# Designing a minibinder for an XdhC-CoxI domain protein

The target is an XdhC-CoxI domain-containing protein from Chloroflexota, possibly a single domain of it. Its site combines one face of a helix with neighbouring strands and loops.

Target sequence: MGKLYEEFRDRIEQERGIAIATVVRGAAHVGTKLLIYPDASSQGTLGSPQLDQQVIGDAMRAIWSGVASTHTYNLEPDSQAIEVFIEGFPHRQN

The starting minibinder, 89 residues long: MRNFKGLSPEERQREVARDHVILLFLQQTSGVSPEIIRLYVEILLLLENLKSPKAEIRDKMNEFIEVLKKEGQEEYAETMRKILEKFEQ

This is the structural model for those sequences.
Amino acid sequence: MGKLYEEFRDRIEQERGIAIATVVRGAAHVGTKLLIYPDASSQGTLGSPQLDQQVIGDAMRAIWSGVASTHTYNLEPDSQAIEVFIEGFPHRQN
Amino acid sequence: MRNFKGLSPEERQREVARDHVILLFLQQTSGVSPEIIRLYVEILLLLENLKSPKAEIRDKMNEFIEVLKKEGQEEYAETMRKILEKFEQ
């Protein structure tokens, strides 16, 4: 059982807000995952700090909206665009 | 499980399925093929959209199961089959 699995499960059960980002296309890091929290902290990496930073911003909005979508990132001129699937799970009061 | 207060039975069913599919995906520790990732994304988008027909979701989940089997992921394929079984209840 992976660390990301347990963290996601625990956060969902507590309804404290989380997003998951998954690289779906582009560079060599297809399938790589990042967990994002409402305070902008994160667990894991998508393969570069620049990608992680941009994705965290979009992921925080996804936590707020609760909507899943695919985002496209162009990190460098002449590099292949990277597609990231972002899923948000809003905080709820119990 | 998450608190589903205010959701219809169908909305709950889709949210439960979505949670389990995500947990299945997060359990995969080996390399994940592009085909598996595409199907994962498609299933989650279908589950989120209440206008998506249940039959389309079922067909896509069955496709996911078959690809998992083809790639030697029998344990994950069986887990996905159980998720589909509950989704259709």

The binder's first helix lies against target Tyr5, Phe8, Lys33 and Phe89, while its second covers target Val24, Val30, Ala68 and Phe85. All structures and binding outcomes here are computed, not measured.

## V41A

Problem: Does V41A make the binder bind the target better?

Solution: No, predicted binding is far worse. Val41, in the binder's second helix, rests against target Phe85, and the mutant has no reliably modelled position on the target. Alanine probably leaves a gap beside the aromatic ring. Valine stays.

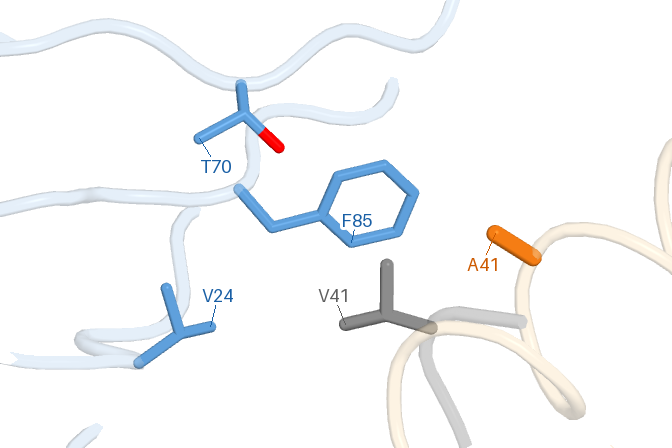
V41A, with the old side chain gray, the new one orange, and target Val24, Thr70 and Phe85 blue. Here and below, any dashes link polar atoms that lie close in one sampled model; the discussion ignores those that don't recur across predictions.

## L23K+Q27E+L45F

Problem: Does L23K+Q27E+L45F bind more tightly or more loosely than the best design so far?

Solution: Far more loosely, by prediction, and it is discarded. In the first helix, binder Leu23 contacts target Tyr5, Phe8 and Arg9, and binder Gln27 also meets Tyr5. In the second, Leu45 contacts target Ala68 and Phe85. The mutant cannot be placed with confidence. New charges against aromatic rings or crowding by phenylalanine could be responsible, but no mutation is isolated.

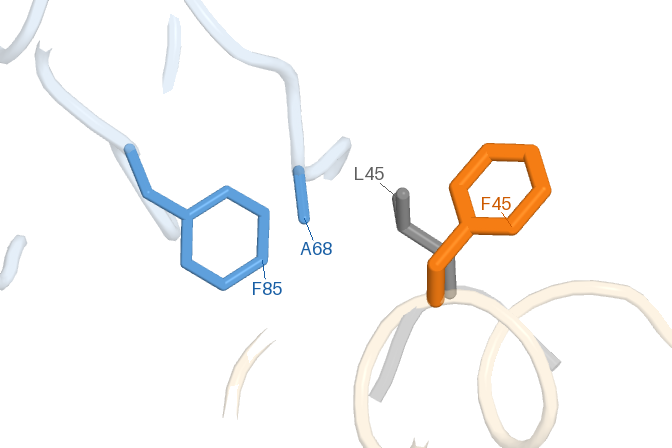
L45F near target Ala68 and Phe85, with the mutant laid onto the earlier design's pose.

## R2A

Problem: Is R2A a gain or a loss for binding?

Solution: Seemingly neither; the prediction is a wash. Binder loop residue Arg2 leans on target Ile12, whereas alanine only grazes target Arg92. Binder Asn3 loses its backbone hydrogen bond to target Glu15, while binder Leu26 reaches target Leu4. These loop contacts appear dispensable, though the mutation is not adopted.

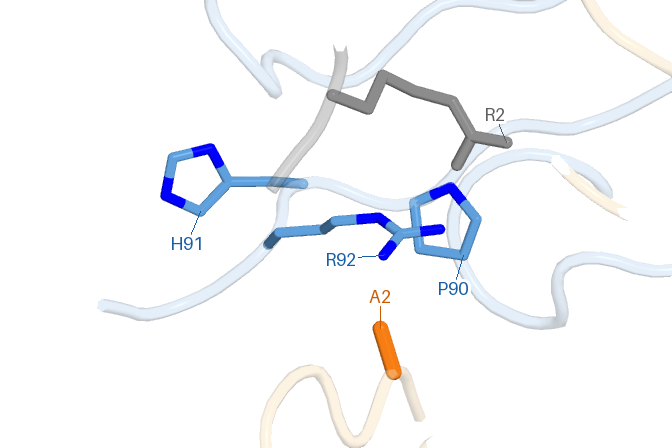
R2A near target Pro90, His91 and Arg92, with the old binder laid onto the new pose.

## E48K

Problem: Does E48K improve binding?

Solution: Yes, predicted binding goes up. In the binder's second helix, Glu48 hydrogen-bonds to the backbone of target Ala68; lysine bonds to that of target Gly66 instead. Binder Arg18 trades contact with target Phe89 for a salt bridge with target Glu87, which loses its hydrogen bond to binder Tyr40. Lysine's amine suits a backbone carbonyl, and the salt bridge may also help. E48K is carried forward.

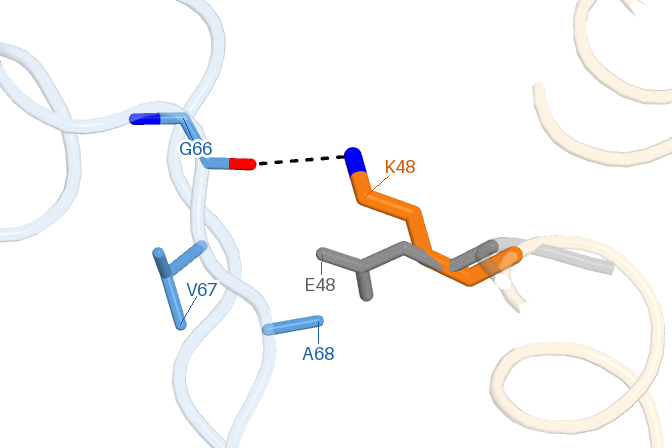
E48K beside target Gly66, Val67 and Ala68.

## P34A+L44T

Problem: Does P34A+L44T hold the target more tightly or more loosely than the best design so far?

Solution: More tightly, as modelled, and both second-helix mutations are kept. Neither proline nor alanine at position 34 contacts the target steadily. Binder Leu44 lies against target Phe85, while the smaller threonine only brushes target Phe85 and Glu87. Binder Tyr40 now rests on Glu87 and hydrogen-bonds to it, and binder Arg18 regains target Phe89. The neighbours may have more room to settle, but neither mutation earns the credit alone.

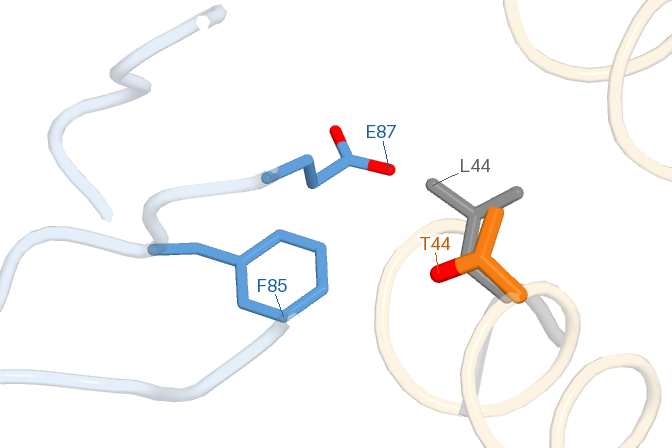
L44T beside target Phe85 and Glu87.

## L23P+I37F

Problem: Is L23P+I37F a gain or a loss?

Solution: A large predicted loss, so both are dropped. Binder Leu23 sits against target Tyr5, Phe8 and Arg9, and second-helix Ile37 against target Val24, Val30 and Gly31. No dependable complex emerges for the mutant. Proline may disrupt the first helix, phenylalanine may be too bulky, or both.

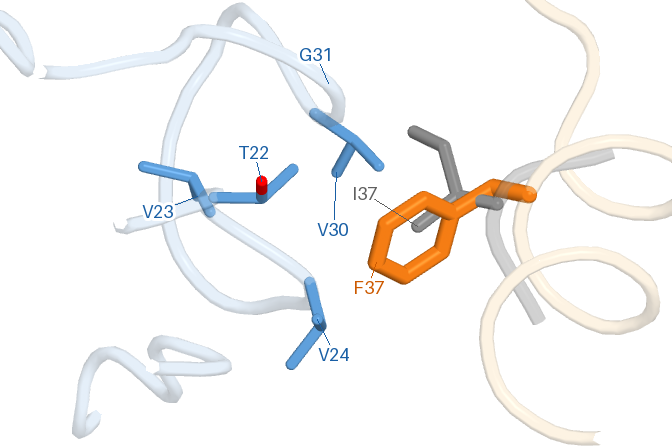
I37F among target Thr22, Val23, Val24, Val30 and Gly31.

## I37V

Problem: Does I37V make binding stronger?

Solution: Yes, computed binding improves, and I37V is kept. One carbon smaller than isoleucine, binder Val37 retains target Val24 and Val30 but releases Gly31. Binder Gln28 gains a backbone hydrogen bond to target Lys33. A compact hydrophobic side chain plausibly lets the binder settle better against this patch.

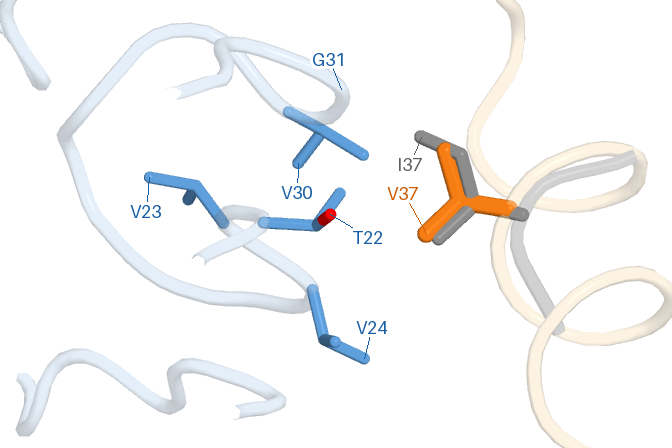
I37V among target Thr22, Val23, Val24, Val30 and Gly31.

## I22V+F25N

Problem: Is binding tighter or looser with I22V+F25N?

Solution: Much looser, by prediction, and the pair is not adopted. In the binder's first helix, position 22 moves from target Phe8 and Phe89 to Arg9. Binder Phe25 covers target Thr22 and Lys33, whereas asparagine meets target Tyr5, Phe8, Ile20 and Lys33, hydrogen-bonding to the last. The binder shifts, gaining contacts through its Arg18 and Val21 but losing the salt bridge to target Glu87 and its loop contacts with target Ile12 and Glu15. This mutant cannot separate the two mutations' effects.

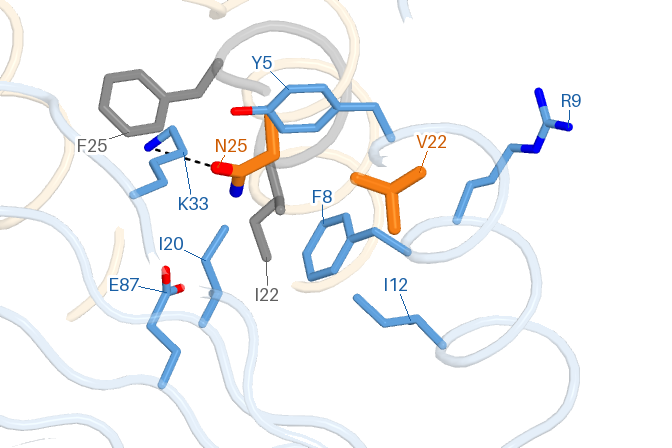
I22V+F25N with target Tyr5, Phe8, Arg9, Ile12, Ile20, Lys33 and Glu87.

## I22V+L26M

Problem: Does I22V+L26M amount to a gain or a loss?

Solution: A predicted gain, and both are carried forward. Binder Val22 keeps target Phe8 and Phe89. A helical turn away, Met26 touches the same target residues as leucine: Leu4, Tyr5, Phe8, Ile20 and Lys33. Binder Arg2 gains target Glu15, and binder Thr44 gains target Phe85. Flexible methionine may fit this largely hydrophobic patch better, though either mutation could contribute.

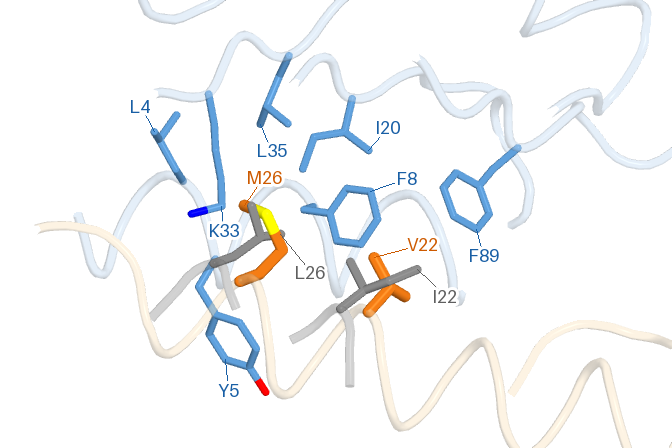
I22V+L26M with target Leu4, Tyr5, Phe8, Ile20, Lys33, Leu35 and Phe89.

## F25N

Problem: Does F25N alone improve binding?

Solution: No, modelled binding falls sharply. Binder Phe25 lies over target Thr22 and Lys33; asparagine contacts target Ile20 and Lys33 and hydrogen-bonds to the latter. The binder slips, picking up first-helix contacts while its Arg2 and Asn3 lose target Ile12 and Glu15. In this setting the ring seems to hold the binder in place, and it stays.

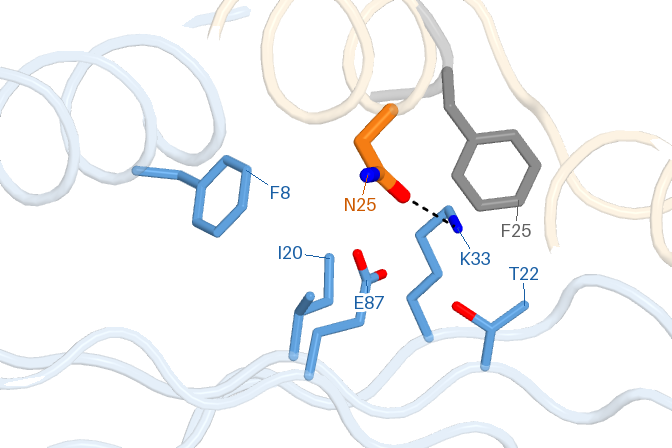
F25N with target Phe8, Ile20, Thr22, Lys33 and Glu87.

## Q28M

Problem: Does Q28M bind more tightly or more loosely than the best design so far?

Solution: Neither; it is expected to bind about as well. Binder loop residue Gln28 now only skims target Lys33, whereas Met28 makes a backbone hydrogen bond to it, as does binder Phe25. These bonds bring no evident benefit here, and glutamine stays.

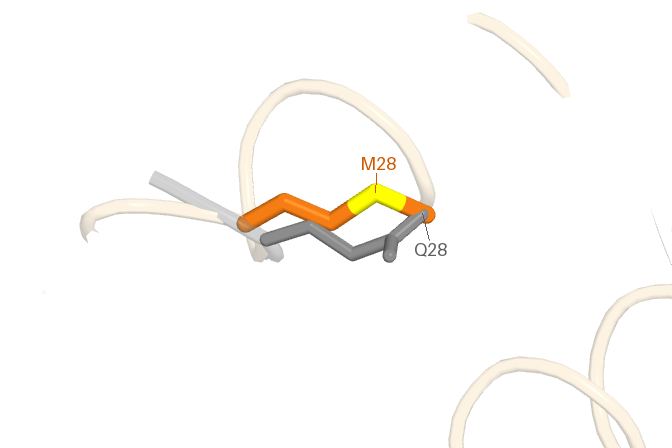
Q28M, with no target residue close enough to be drawn.

## F25N+S33T

Problem: Is F25N+S33T a gain or a loss?

Solution: A large computed loss, and neither is kept. Binder Asn25 again trades target Thr22 for Ile20 and hydrogen-bonds to target Lys33. In a binder loop, Ser33 has no steady contact, and threonine just reaches target Val30. The binder shifts and loses the same contacts as with F25N alone, so threonine offers no apparent rescue.

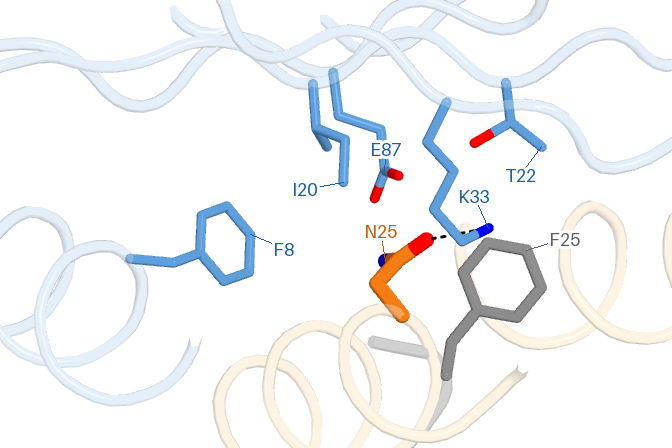
F25N in the double mutant, with target Phe8, Ile20, Thr22, Lys33 and Glu87.

## D19L

Problem: Does D19L help the binder bind?

Solution: No, predicted binding is far weaker. Asp19, in the binder's first helix, lightly touches target Ile12 and Phe89, and leucine finds no lasting contact. The binder moves, and its Arg2 and Asn3 let go of target Ile12 and Glu15. Aspartate's faint contacts do not explain so large an effect; it may support the binder's own shape. It is retained.

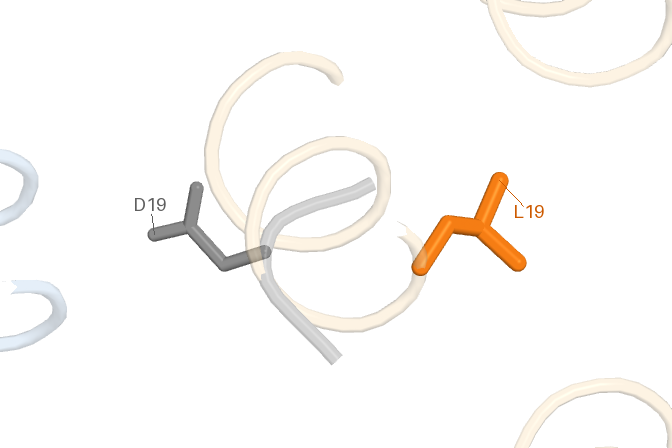
D19L, with the old binder laid onto the new pose and no target residue near enough to draw.

## S33T

Problem: Does S33T alone tighten or loosen binding?

Solution: Neither; modelled binding is about the same. Threonine adds a methyl group to the binder loop and grazes target Val30, where serine has no steady partner. Binder Phe25 gains a backbone hydrogen bond to target Lys33. The position looks peripheral, and serine stays.

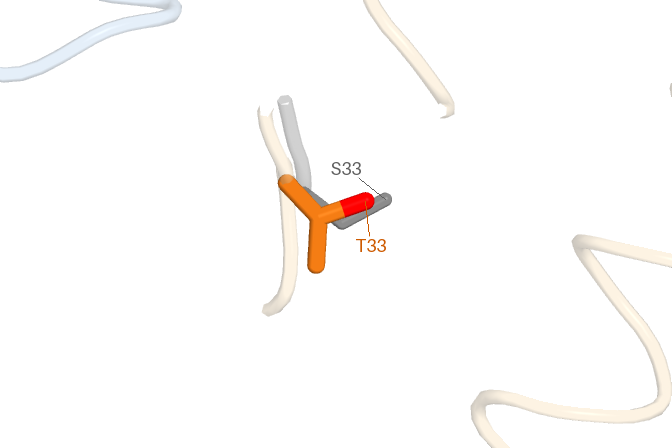
S33T, with no target residue close enough to be shown.

## A34G

Problem: Is A34G a gain or a loss?

Solution: Seemingly a wash, by prediction. Early in the binder's second helix, alanine and glycine both merely brush target Val30, so the methyl group probably contributes little. Alanine stays.

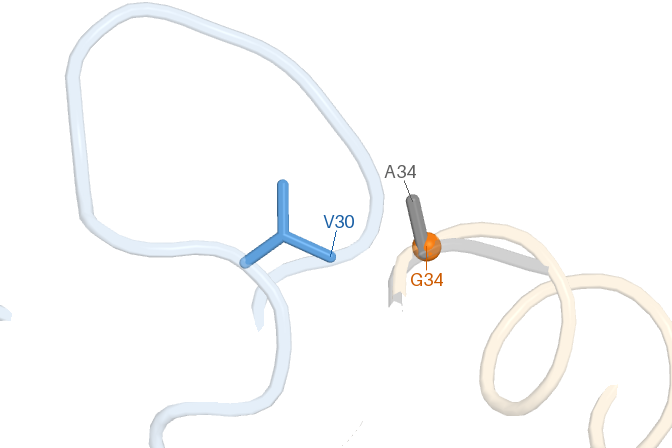
A34G beside target Val30.

## F25N+Q28M+S33T

Problem: Does F25N+Q28M+S33T make the binder bind better?

Solution: Yes, predicted binding goes up, and all three are kept. Where binder Phe25 lay over target Thr22 and Lys33, Asn25 hydrogen-bonds to Thr22, rests against Lys33 and makes a backbone hydrogen bond to it. Binder Met28 replaces glutamine's light touch with another backbone bond to Lys33, and binder Thr33 grazes target Val30. Binder Met26 trades target Lys33 for Leu35.

Only Q28M separates this mutant from the far poorer F25N+S33T, so it makes the difference in that background, despite being neutral alone. It may steady the loop so that asparagine can bond without displacing the binder. Whether S33T is needed is untested.

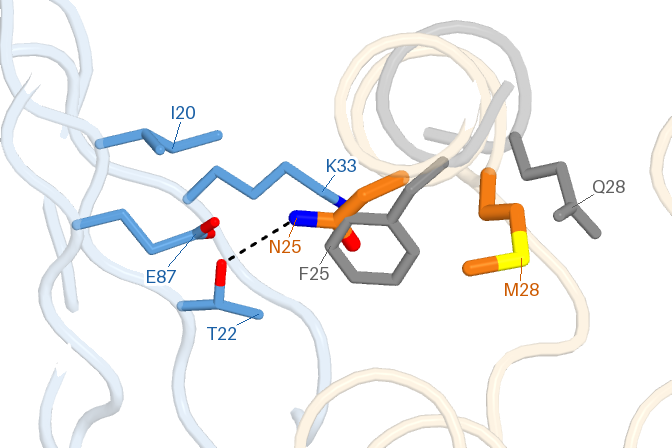
F25N+Q28M with target Ile20, Thr22, Lys33 and Glu87.

## The best design

The overall best is I22V+F25N+L26M+Q28M+S33T+P34A+I37V+L44T+E48K. It is predicted to bind far better than the starting design, with a confidently modelled interface.

Final sequence: MRNFKGLSPEERQREVARDHVVLLNMQMTSGVTAEIVRLYVEITLLLKNLKSPKAEIRDKMNEFIEVLKKEGQEEYAETMRKILEKFEQ

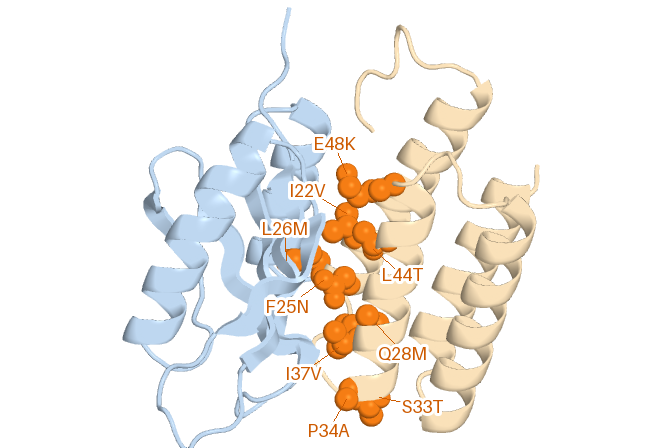
The whole final complex, with the target pale blue, the binder pale orange and side chains that differ from the start as orange spheres.

## What this target wants

On the binder's first helix, the predictions favor aliphatic side chains at positions 22, 23 and 26, here valine, leucine and methionine, against the patch formed by target Tyr5, Phe8 and Phe89. On the second, they favor compact Val37 against target Val24 and Val30, with Tyr40, Val41, Thr44 and Leu45 around target Phe85.

Polar contacts complete the modelled interface: binder Arg18 and Tyr40 pair with target Glu87, and binder Lys48 reaches the backbone of target Gly66. Beside target Thr22 and Lys33, binder position 25 can be phenylalanine, while asparagine is favored only in the combination with Met28 and Thr33.

The predictions argue against alanine at binder position 41, leucine at 19 and asparagine at 25 without Met28. They also disfavor the combinations that put charges at 23 and 27 with phenylalanine at 45, or proline at 23 with phenylalanine at 37. Throughout, a new contact seems worthwhile only if the binder stays seated on the rest of the site.